# Exploring an antibody interface with an MmcQ/YjbR family protein

The target is an MmcQ/YjbR family DNA-binding protein from Rhizobiaceae.

Target sequence (residues written without a prefix): MISDDLVVIALGMPGARESAHFGKRDFRVGEKVFMTLPEAGRAVLKFTPDQQALVLETDPGLCAPVQGGWGLKGWTSLYFDGADAARVRELIDTAWRNVAPKKLVAASLP

Starting antibody Fv (heavy chain H: and light chain L:, each numbered sequentially): VH: QVQLQQSGPRLVRPSQTLSLTCAISGDSVSSSGLVWSWIRQSPSRGLEWLGRTYYNSRWYNDYAVSVKSRITVNPDTSRNQFTLQLNSVTPEDTALYYCARSKADDLSGDTAFEYWGQGTLVTVSS VL: QSALTQPASVSGSPGQSITISCTGTSSELSEDDLVSWYQQHPDKAPKVLLYEDNKRPSGVSSRFSGSKSGNTASLTISGLQAEDQADYHCSSSPVGKAGVFGGGTKLTVL

Predicted starting complex, target first:
């Protein structure tokens, strides 16, 4: 996968918009960021600490905690080169659900 | 050992341009991941972040909304320094001005301001 | 109203513990944001006291500690000493935004 693939997925989420911070692309619902693209081949996703722990166990080598205090809060790097597109879509969806308004999240579940 | 040394005029007339310089030793202004800010302090406003410059494959700037129309922060790689220019000053711009260094991160763009210049009290008065 | 709210002043006697609060809105200071604290003696530049909510830089006494709950961060100074008399500033680095400062707190050691 390349960065453009992730952009399409992120902008497909309800209420999602692209912005930027510190010269790095980010993806938000309102003012809340759920994904950033800090560099080629790596994204950062808003996970809870429990979600981060689970992904590290179930998908070895796909993710790592962001270093420092952000990682302790659950923010997680995703290394998407060669990653399965369906899995990446699931991870981005998880991050979006963590920041989207509860009403919007409820409307998106079958 | 990182040091930030400020210089510039201490008295500026209303409607003129306030210009300050921050000389850097122990780091490079163009080091990727480092962030160079101007912050001012007054009794009524406390500490107020004004703007920054940083290098991430190219040069970027961010400015506080309150001063965005009047501010420019520029790096000078040949002298290893960065400057503040604030146009059209009024007496409300009287403050103690600091330069400071932080680091970029993936999420906020600023970490703690680890190093500060010595401060320059700038008075805007006729 | 856009700035983080700190008490204008606090006081304590040598040997006591005191706490300085820093409160923002959920967009200025939340569980997901990182808080820093600065100590500023008269006629001196601010100095980093704490970063990433509760981490101390090298050379900062363990008498200084930080915590955060909801939209409030707290700096606690135990075993007050005369040299602790200074101004204290909080800042919050919200995700995707430039950081903001609190109004500052003057600590008097009686």
């Amino acid at each position: 996968m390349i960065s453009d693939d992730l952009v399409v997925i992120a902008l497909g989420m309800p209420g999602a918009r692209e912005s930027a911070h510190f010269g790095k692309r980010d993806f938000r619902v309102g003012e809340k960021v759920f994904m950033t693209l800090p560099e080629a081949g790596r994204a950062v996703l808003k996970f809870t600490p429990d979600q981060q722990a689970l992904v590290l166990e179930t998908d070895p080598g796909l993710c790592a905690p962001v270093q420092g205090g952000w990682g302790l809060k659950g923010w997680t790097s995703l290394y998407f080169d060669g990653a399965d597109a369906a899995r990446v879509r699931e991870l981005i969806d998880t991050a979006w659900r963590n920041v989207a308004p509860k009403k919007l999240v409820a409307a998106s579940l079958p | 050992q990182v040091q930030l040394q400020q210089s510039g005029p201490r008295l500026v007339r209303p409607s003129q341009t306030l210009s300050l310089t921050c000389a850097i030793s122990g780091d490079s202004v163009s080091s990727s991941g480092l962030v160079w800010s101007w912050i001012r302090q007054s009794p009524s406003r406390g500490l107020e972040w004004l703007g920054r410059t940083y290098y991430n494959s190219r040069w970027y700037n961010d400015y506080a909304v309150s001063v965005k129309s009047r501010i420019t922060v520029n790096p000078d790689t040949s002298r290893n320094q960065f400057t503040l220019q604030l146009n059209s000053v009024t007496p409300e711009d009287t403050a103690l001005y600091y330069c400071a260094r932080s680091k970029a991160d993936d999420l906020s763009g600023d970490t703690a301001f680890e190093y500060w210049g010595q401060g320059t009290l700038v008075t805007v008065s006729s | 109203q856009s700035a983080l709210t700190q008490p204008a002043s606090v006081s304590g006697s040598p040997g006591q513990s005191i706490t300085i609060s820093c409160t923002g809105t959920s967009s200025e200071l939340s569980e997901d944001d990182l808080v820093s604290w600065y100590q500023q003696h008269p006629d001196k530049a601010p100095k980093v006291l704490l970063y990433e909510d509760n981490k101390r830089p090298s050379g900062v006494s363990s008498r200084f500690s930080g915590s955060k709950s909801g939209n409030t961060a707290s700096l606690t100074i135990s075993g007050l000493q005369a040299e602790d008399q200074a101004d204290y500033h909080c800042s919050s680095s919200p995700v995707g935004k430039a950081g903001v400062f609190g109004g500052g707190t003057k600590l008097t050691v009686l």

All structures and effects on binding described here are computed predictions, not measurements.

## Design 1: H:Ser108Phe

H:Ser108Phe, in CDR-H3, is predicted to leave stability about the same. The ring lies against His21, Phe22, Lys24 and Thr36 while the backbone still hydrogen-bonds to His21. However, H:Asp106 loses its salt bridge to Lys24, perhaps offsetting the added packing. The starting antibody remains the template.

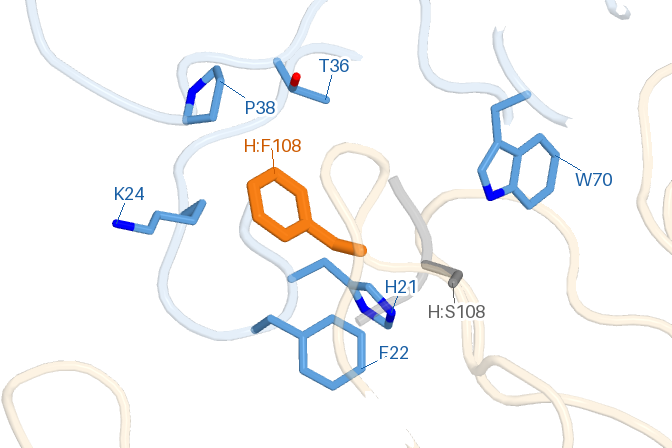
H:Ser108Phe near His21, Phe22, Lys24 and Thr36, with the old side chain gray, the new one orange and target residues blue. Each close-up shows one of several predicted models, with close polar atoms joined by dashes; the text follows the consensus of the predictions, so the two can differ.

## Design 2: H:Gly109Arg and L:Glu31His

Together, H:Gly109Arg in CDR-H3 and L:Glu31His in CDR-L1 are computed to be strongly unfavorable. The arginine reaches Trp70 but gives up glycine's backbone hydrogen bond to His21, and the H:Asp106 salt bridge to Lys24 disappears. The histidine preserves a backbone bond to Lys73. The heavy-chain loop may need glycine's flexibility, though neither substitution is tested alone.

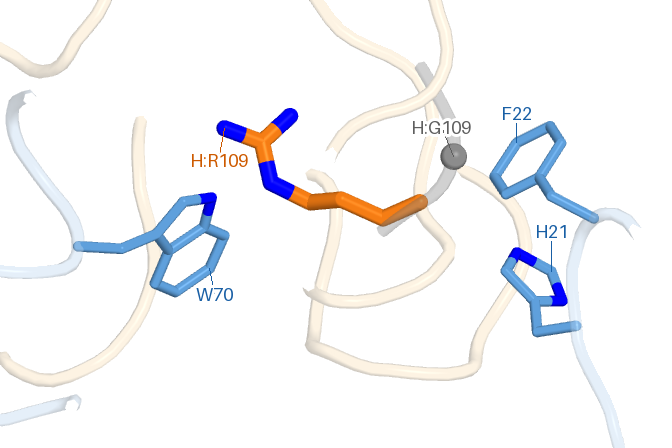
H:Gly109Arg with His21, Phe22 and Trp70.

## Design 3: L:Leu34Phe

L:Leu34Phe, in CDR-L1, is predicted to stabilize the complex. Leucine rests against Gly69 and Trp70, and phenylalanine extends that contact to Lys73. A broad, flat ring plausibly covers the tryptophan and the lysine's hydrocarbon stem better, outweighing the loss of the H:Asp106 salt bridge to Lys24. This design becomes the template.

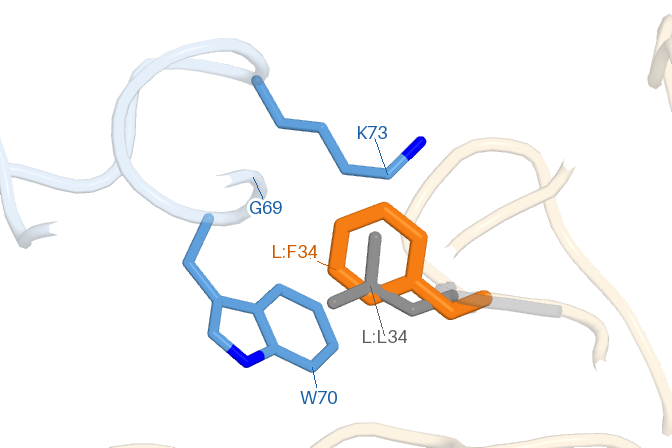
L:Leu34Phe beside Gly69, Trp70 and Lys73.

## Design 4: H:Asp106Trp and L:Phe34Leu

Combining H:Asp106Trp in CDR-H3 with the reversion L:Phe34Leu is predicted to destabilize the complex greatly. Aspartate pairs with the positive Arg42 and contacts Pro38 and Val44; tryptophan exchanges all this for contact with Thr36. Losing the charge pair probably matters, but the reversion also undoes the previous gain, even though leucine reaches Lys73 here.

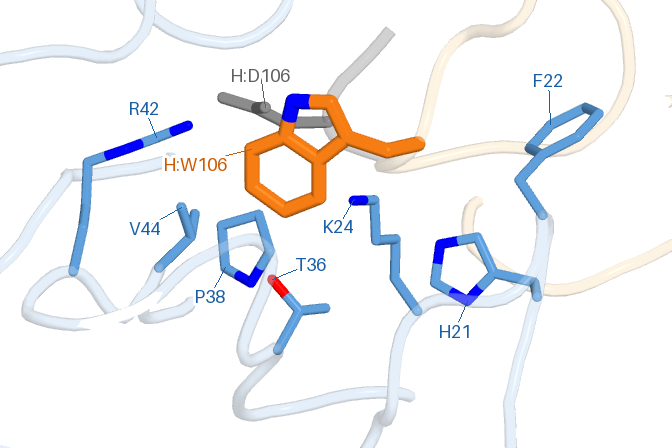
H:Asp106Trp among Thr36, Pro38, Arg42 and Val44.

## Design 5: L:Phe34Asn

The computed effect of L:Phe34Asn is strongly unfavorable. The smaller, polar asparagine still meets Trp70 but loses Gly69 and Lys73. With phenylalanine also outperforming leucine, this patch appears to reward a large nonpolar surface.

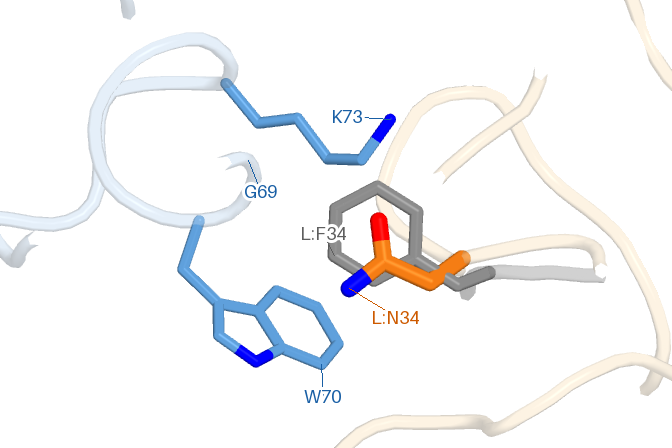
L:Phe34Asn beside Gly69, Trp70 and Lys73.

## Design 6: H:Asn56Arg and H:Asp110Ser

H:Asn56Arg in CDR-H2 plus H:Asp110Ser in CDR-H3 is computed to be roughly neutral, so the template stays. Asparagine hydrogen-bonds to the Phe22 backbone, and arginine adds the backbones of Gly23 and Pro38. It also brings positive charge close to Lys24, which may cancel the benefit. Serine drops the aspartate's glancing contact with Phe22.

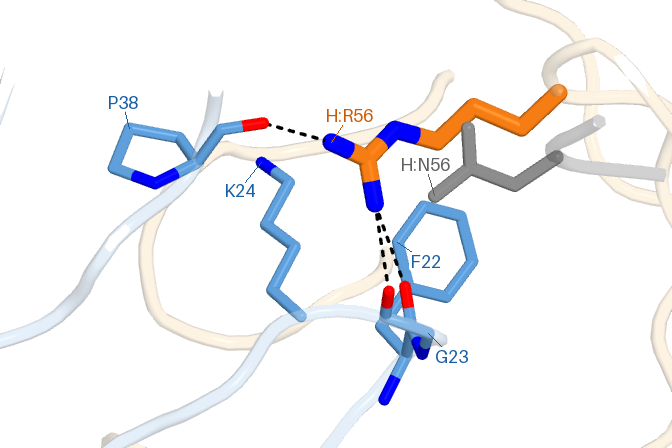
H:Asn56Arg with Phe22, Gly23, Lys24 and Pro38.

## Design 7: H:Tyr54Gly and L:Glu52Thr

Predicted stability hardly changes with H:Tyr54Gly in CDR-H2 and L:Glu52Thr in CDR-L2, and neither is kept. The tyrosine's packing against Phe22 vanishes, along with the hydrogen bond from H:Asn56 to that residue. Threonine, like glutamate, only grazes Gly69. The tyrosine ring seems dispensable, unless the light-chain change compensates.

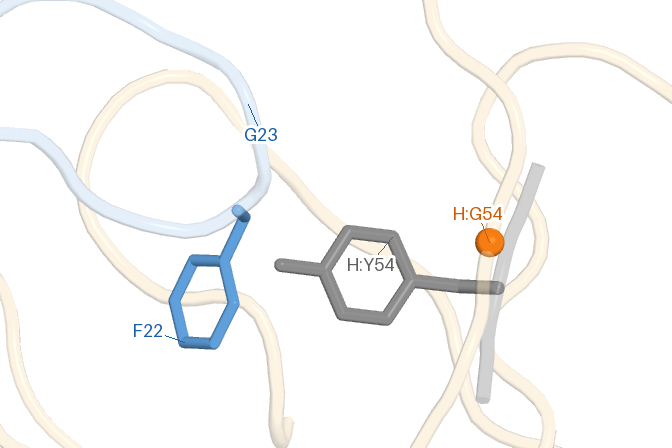
H:Tyr54Gly near Phe22 and Gly23.

## Design 8: H:Leu107Pro and L:Ser93Val

The pairing of H:Leu107Pro in CDR-H3 with L:Ser93Val in CDR-L3 is computed to be favorable. Proline retains leucine's packing against Trp70 and Trp75, while valine, like serine, just brushes Trp70. Nearby, H:Ser108 gains a backbone hydrogen bond to His21, H:Asp110 settles against Phe22 and L:Asp32 against Lys46, although H:Asp106 leaves Pro38.

Proline restricts the backbone and may hold the loop in a suitable shape, but its effect cannot be separated from valine's. Both enter the template.

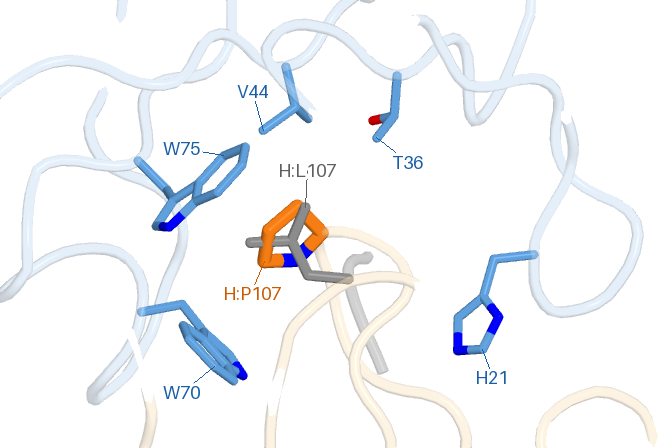
H:Leu107Pro with His21, Trp70 and Trp75.

## Design 9: H:Asn56Arg

Tried alone on the new template, H:Asn56Arg is predicted to make little difference and is not retained. Its hydrogen bond moves from the backbone of Phe22 to that of Pro38, apparently an even trade. A new salt bridge between L:Lys97 and the target's Glu31 brings no evident net gain.

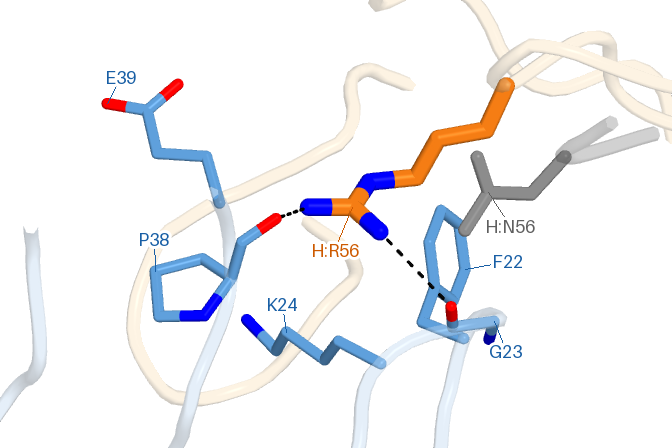
H:Asn56Arg near Phe22, Lys24, Pro38 and Glu39.

## Design 10: L:Gly96Leu

In CDR-L3, L:Gly96Leu is predicted to destabilize the complex severely. Leucine contacts the target's Arg28, Glu31 and Val33, but glycine's backbone hydrogen bond to Arg28 is gone. So are the H:Ser108 bond to His21 and the L:Asp32 packing against Lys46. A bulky side chain here probably keeps the backbone from approaching closely.

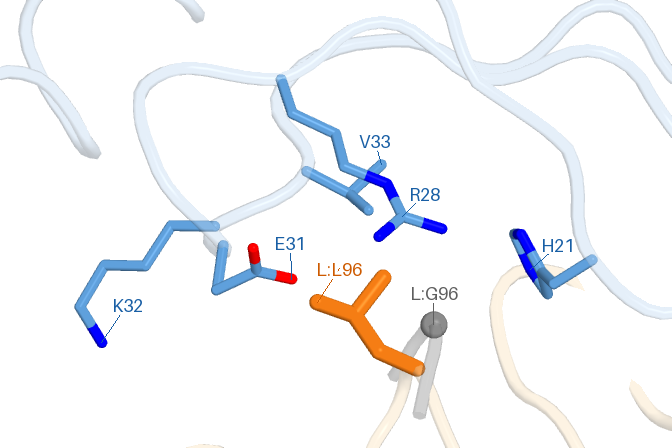
L:Gly96Leu beside the target's Arg28, Glu31 and Val33.

## Design 11: H:Pro107Glu

H:Pro107Glu is computed to be highly unfavorable. Glutamate forms a salt bridge with Arg42, touches Val66 and makes a backbone hydrogen bond with Trp70, but the packing against Trp70 and Trp75 is lost, as is the H:Ser108 bond to His21. Polar contacts seem a poor replacement for the nonpolar cover that proline or leucine gives these tryptophans.

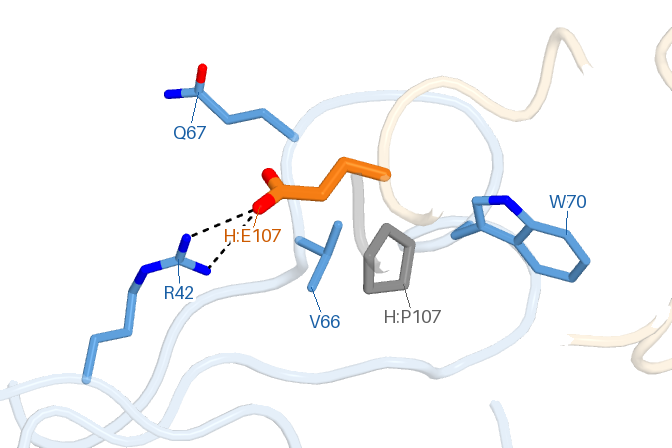
H:Pro107Glu with Arg42, Val66 and Trp70, the old binder superimposed on the new pose.

## Design 12: H:Tyr54Val and L:Asp33Trp

A large destabilization is predicted for H:Tyr54Val in CDR-H2 with L:Asp33Trp in CDR-L1. Valine maintains contact with Phe22, whereas tryptophan loses the aspartate's backbone hydrogen bond to Lys73 and only skims Trp70 and Lys73. Since design 7 tolerates losing the tyrosine, the light-chain substitution is the likelier cause, though it is not isolated.

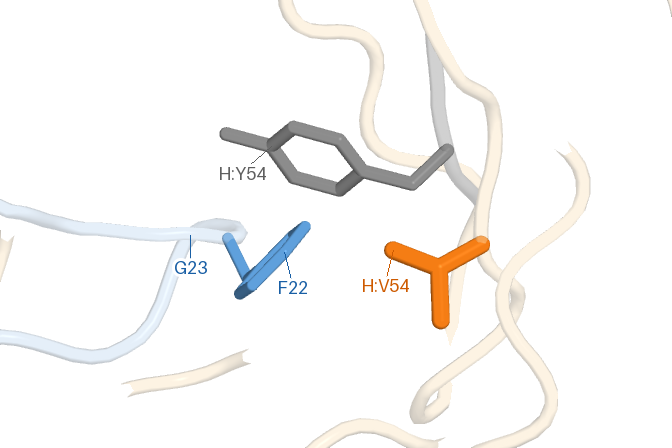
H:Tyr54Val near Phe22 and Gly23.

## Design 13: H:Asp105Phe

H:Asp105Phe, in CDR-H3, is computed to be unfavorable. Aspartate hydrogen-bonds to Trp70, while phenylalanine makes only marginal contact with it. The ring appears to sacrifice a directional polar interaction without finding useful aromatic stacking in return.

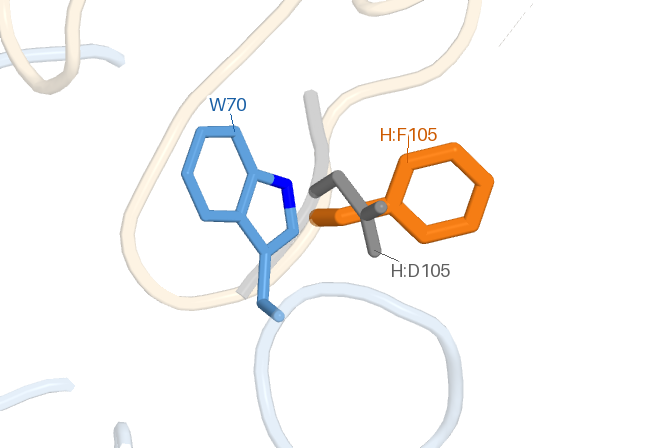
H:Asp105Phe beside Trp70.

## Design 14: H:Val35Ser

The CDR-H1 substitution H:Val35Ser is predicted to destabilize the complex sharply. Both residues touch Phe22, so the contacts alone do not explain the result. One possibility is that valine's branched hydrocarbon suits the aromatic ring much better than a hydroxyl, which is costly to remove from water.

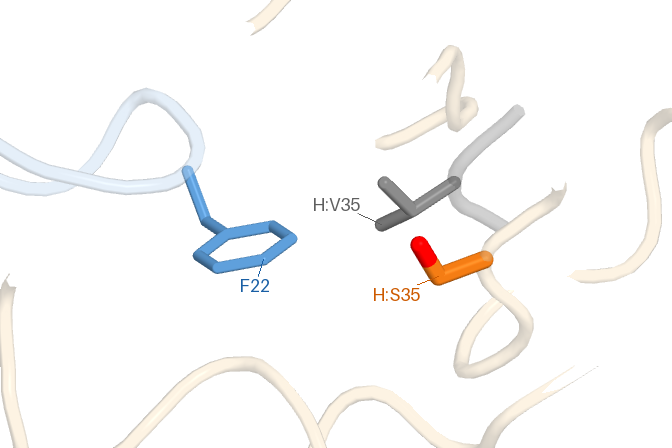
H:Val35Ser next to Phe22.

## Design 15: H:Ala104Met and L:Val93Tyr

H:Ala104Met in CDR-H3 and L:Val93Tyr in CDR-L3 are together computed to be about neutral, leaving the template unchanged. Methionine contacts Phe22 as alanine does, and tyrosine stays at the fringe of Trp70. Polar changes elsewhere may balance out: for example, L:Asp53 gains a salt bridge to Lys73 while H:Asp105 loses its bond to Trp70.

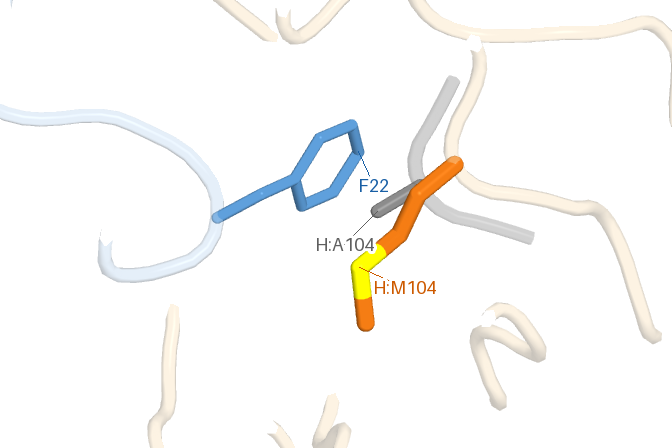
H:Ala104Met next to Phe22.

## What this target wants from a binder

Design 8 is the best overall, carrying L:Leu34Phe, H:Leu107Pro and L:Ser93Val. Its complex is predicted to be far more stable than the starting one, and its interface is modelled with confidence.

Final sequence: VH: QVQLQQSGPRLVRPSQTLSLTCAISGDSVSSSGLVWSWIRQSPSRGLEWLGRTYYNSRWYNDYAVSVKSRITVNPDTSRNQFTLQLNSVTPEDTALYYCARSKADDPSGDTAFEYWGQGTLVTVSS VL: QSALTQPASVSGSPGQSITISCTGTSSELSEDDFVSWYQQHPDKAPKVLLYEDNKRPSGVSSRFSGSKSGNTASLTISGLQAEDQADYHCSSVPVGKAGVFGGGTKLTVL

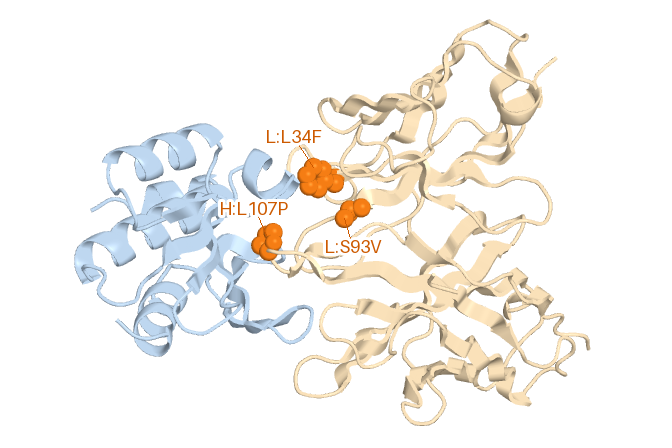
The final complex, with the target pale blue, the binder pale orange and side chains that differ from the start as orange spheres.

The predictions favor nonpolar side chains against the target's aromatic residues. Around Trp70 and Trp75, that means an aromatic ring at L:34 and a compact nonpolar residue such as proline at H:107, alongside the untested L:Val95. Against Phe22, they favor keeping H:Val35.

They also favor preserving the surrounding polar contacts: H:Asp105 with Trp70, and the backbone of L:Gly96 with Arg28. Paired substitutions give weaker support for keeping H:Asp106 opposite Arg42, L:Asp33 beside Lys73, and H:Gly109.

The changes to avoid are polar residues at L:34, H:35 or H:107, and bulky hydrophobic ones that displace hydrogen bonds at L:96 or H:105. Positions H:54, H:56, H:104 and H:108 appear more tolerant, but the substitutions tried there bring no predicted gain, even when they add contacts.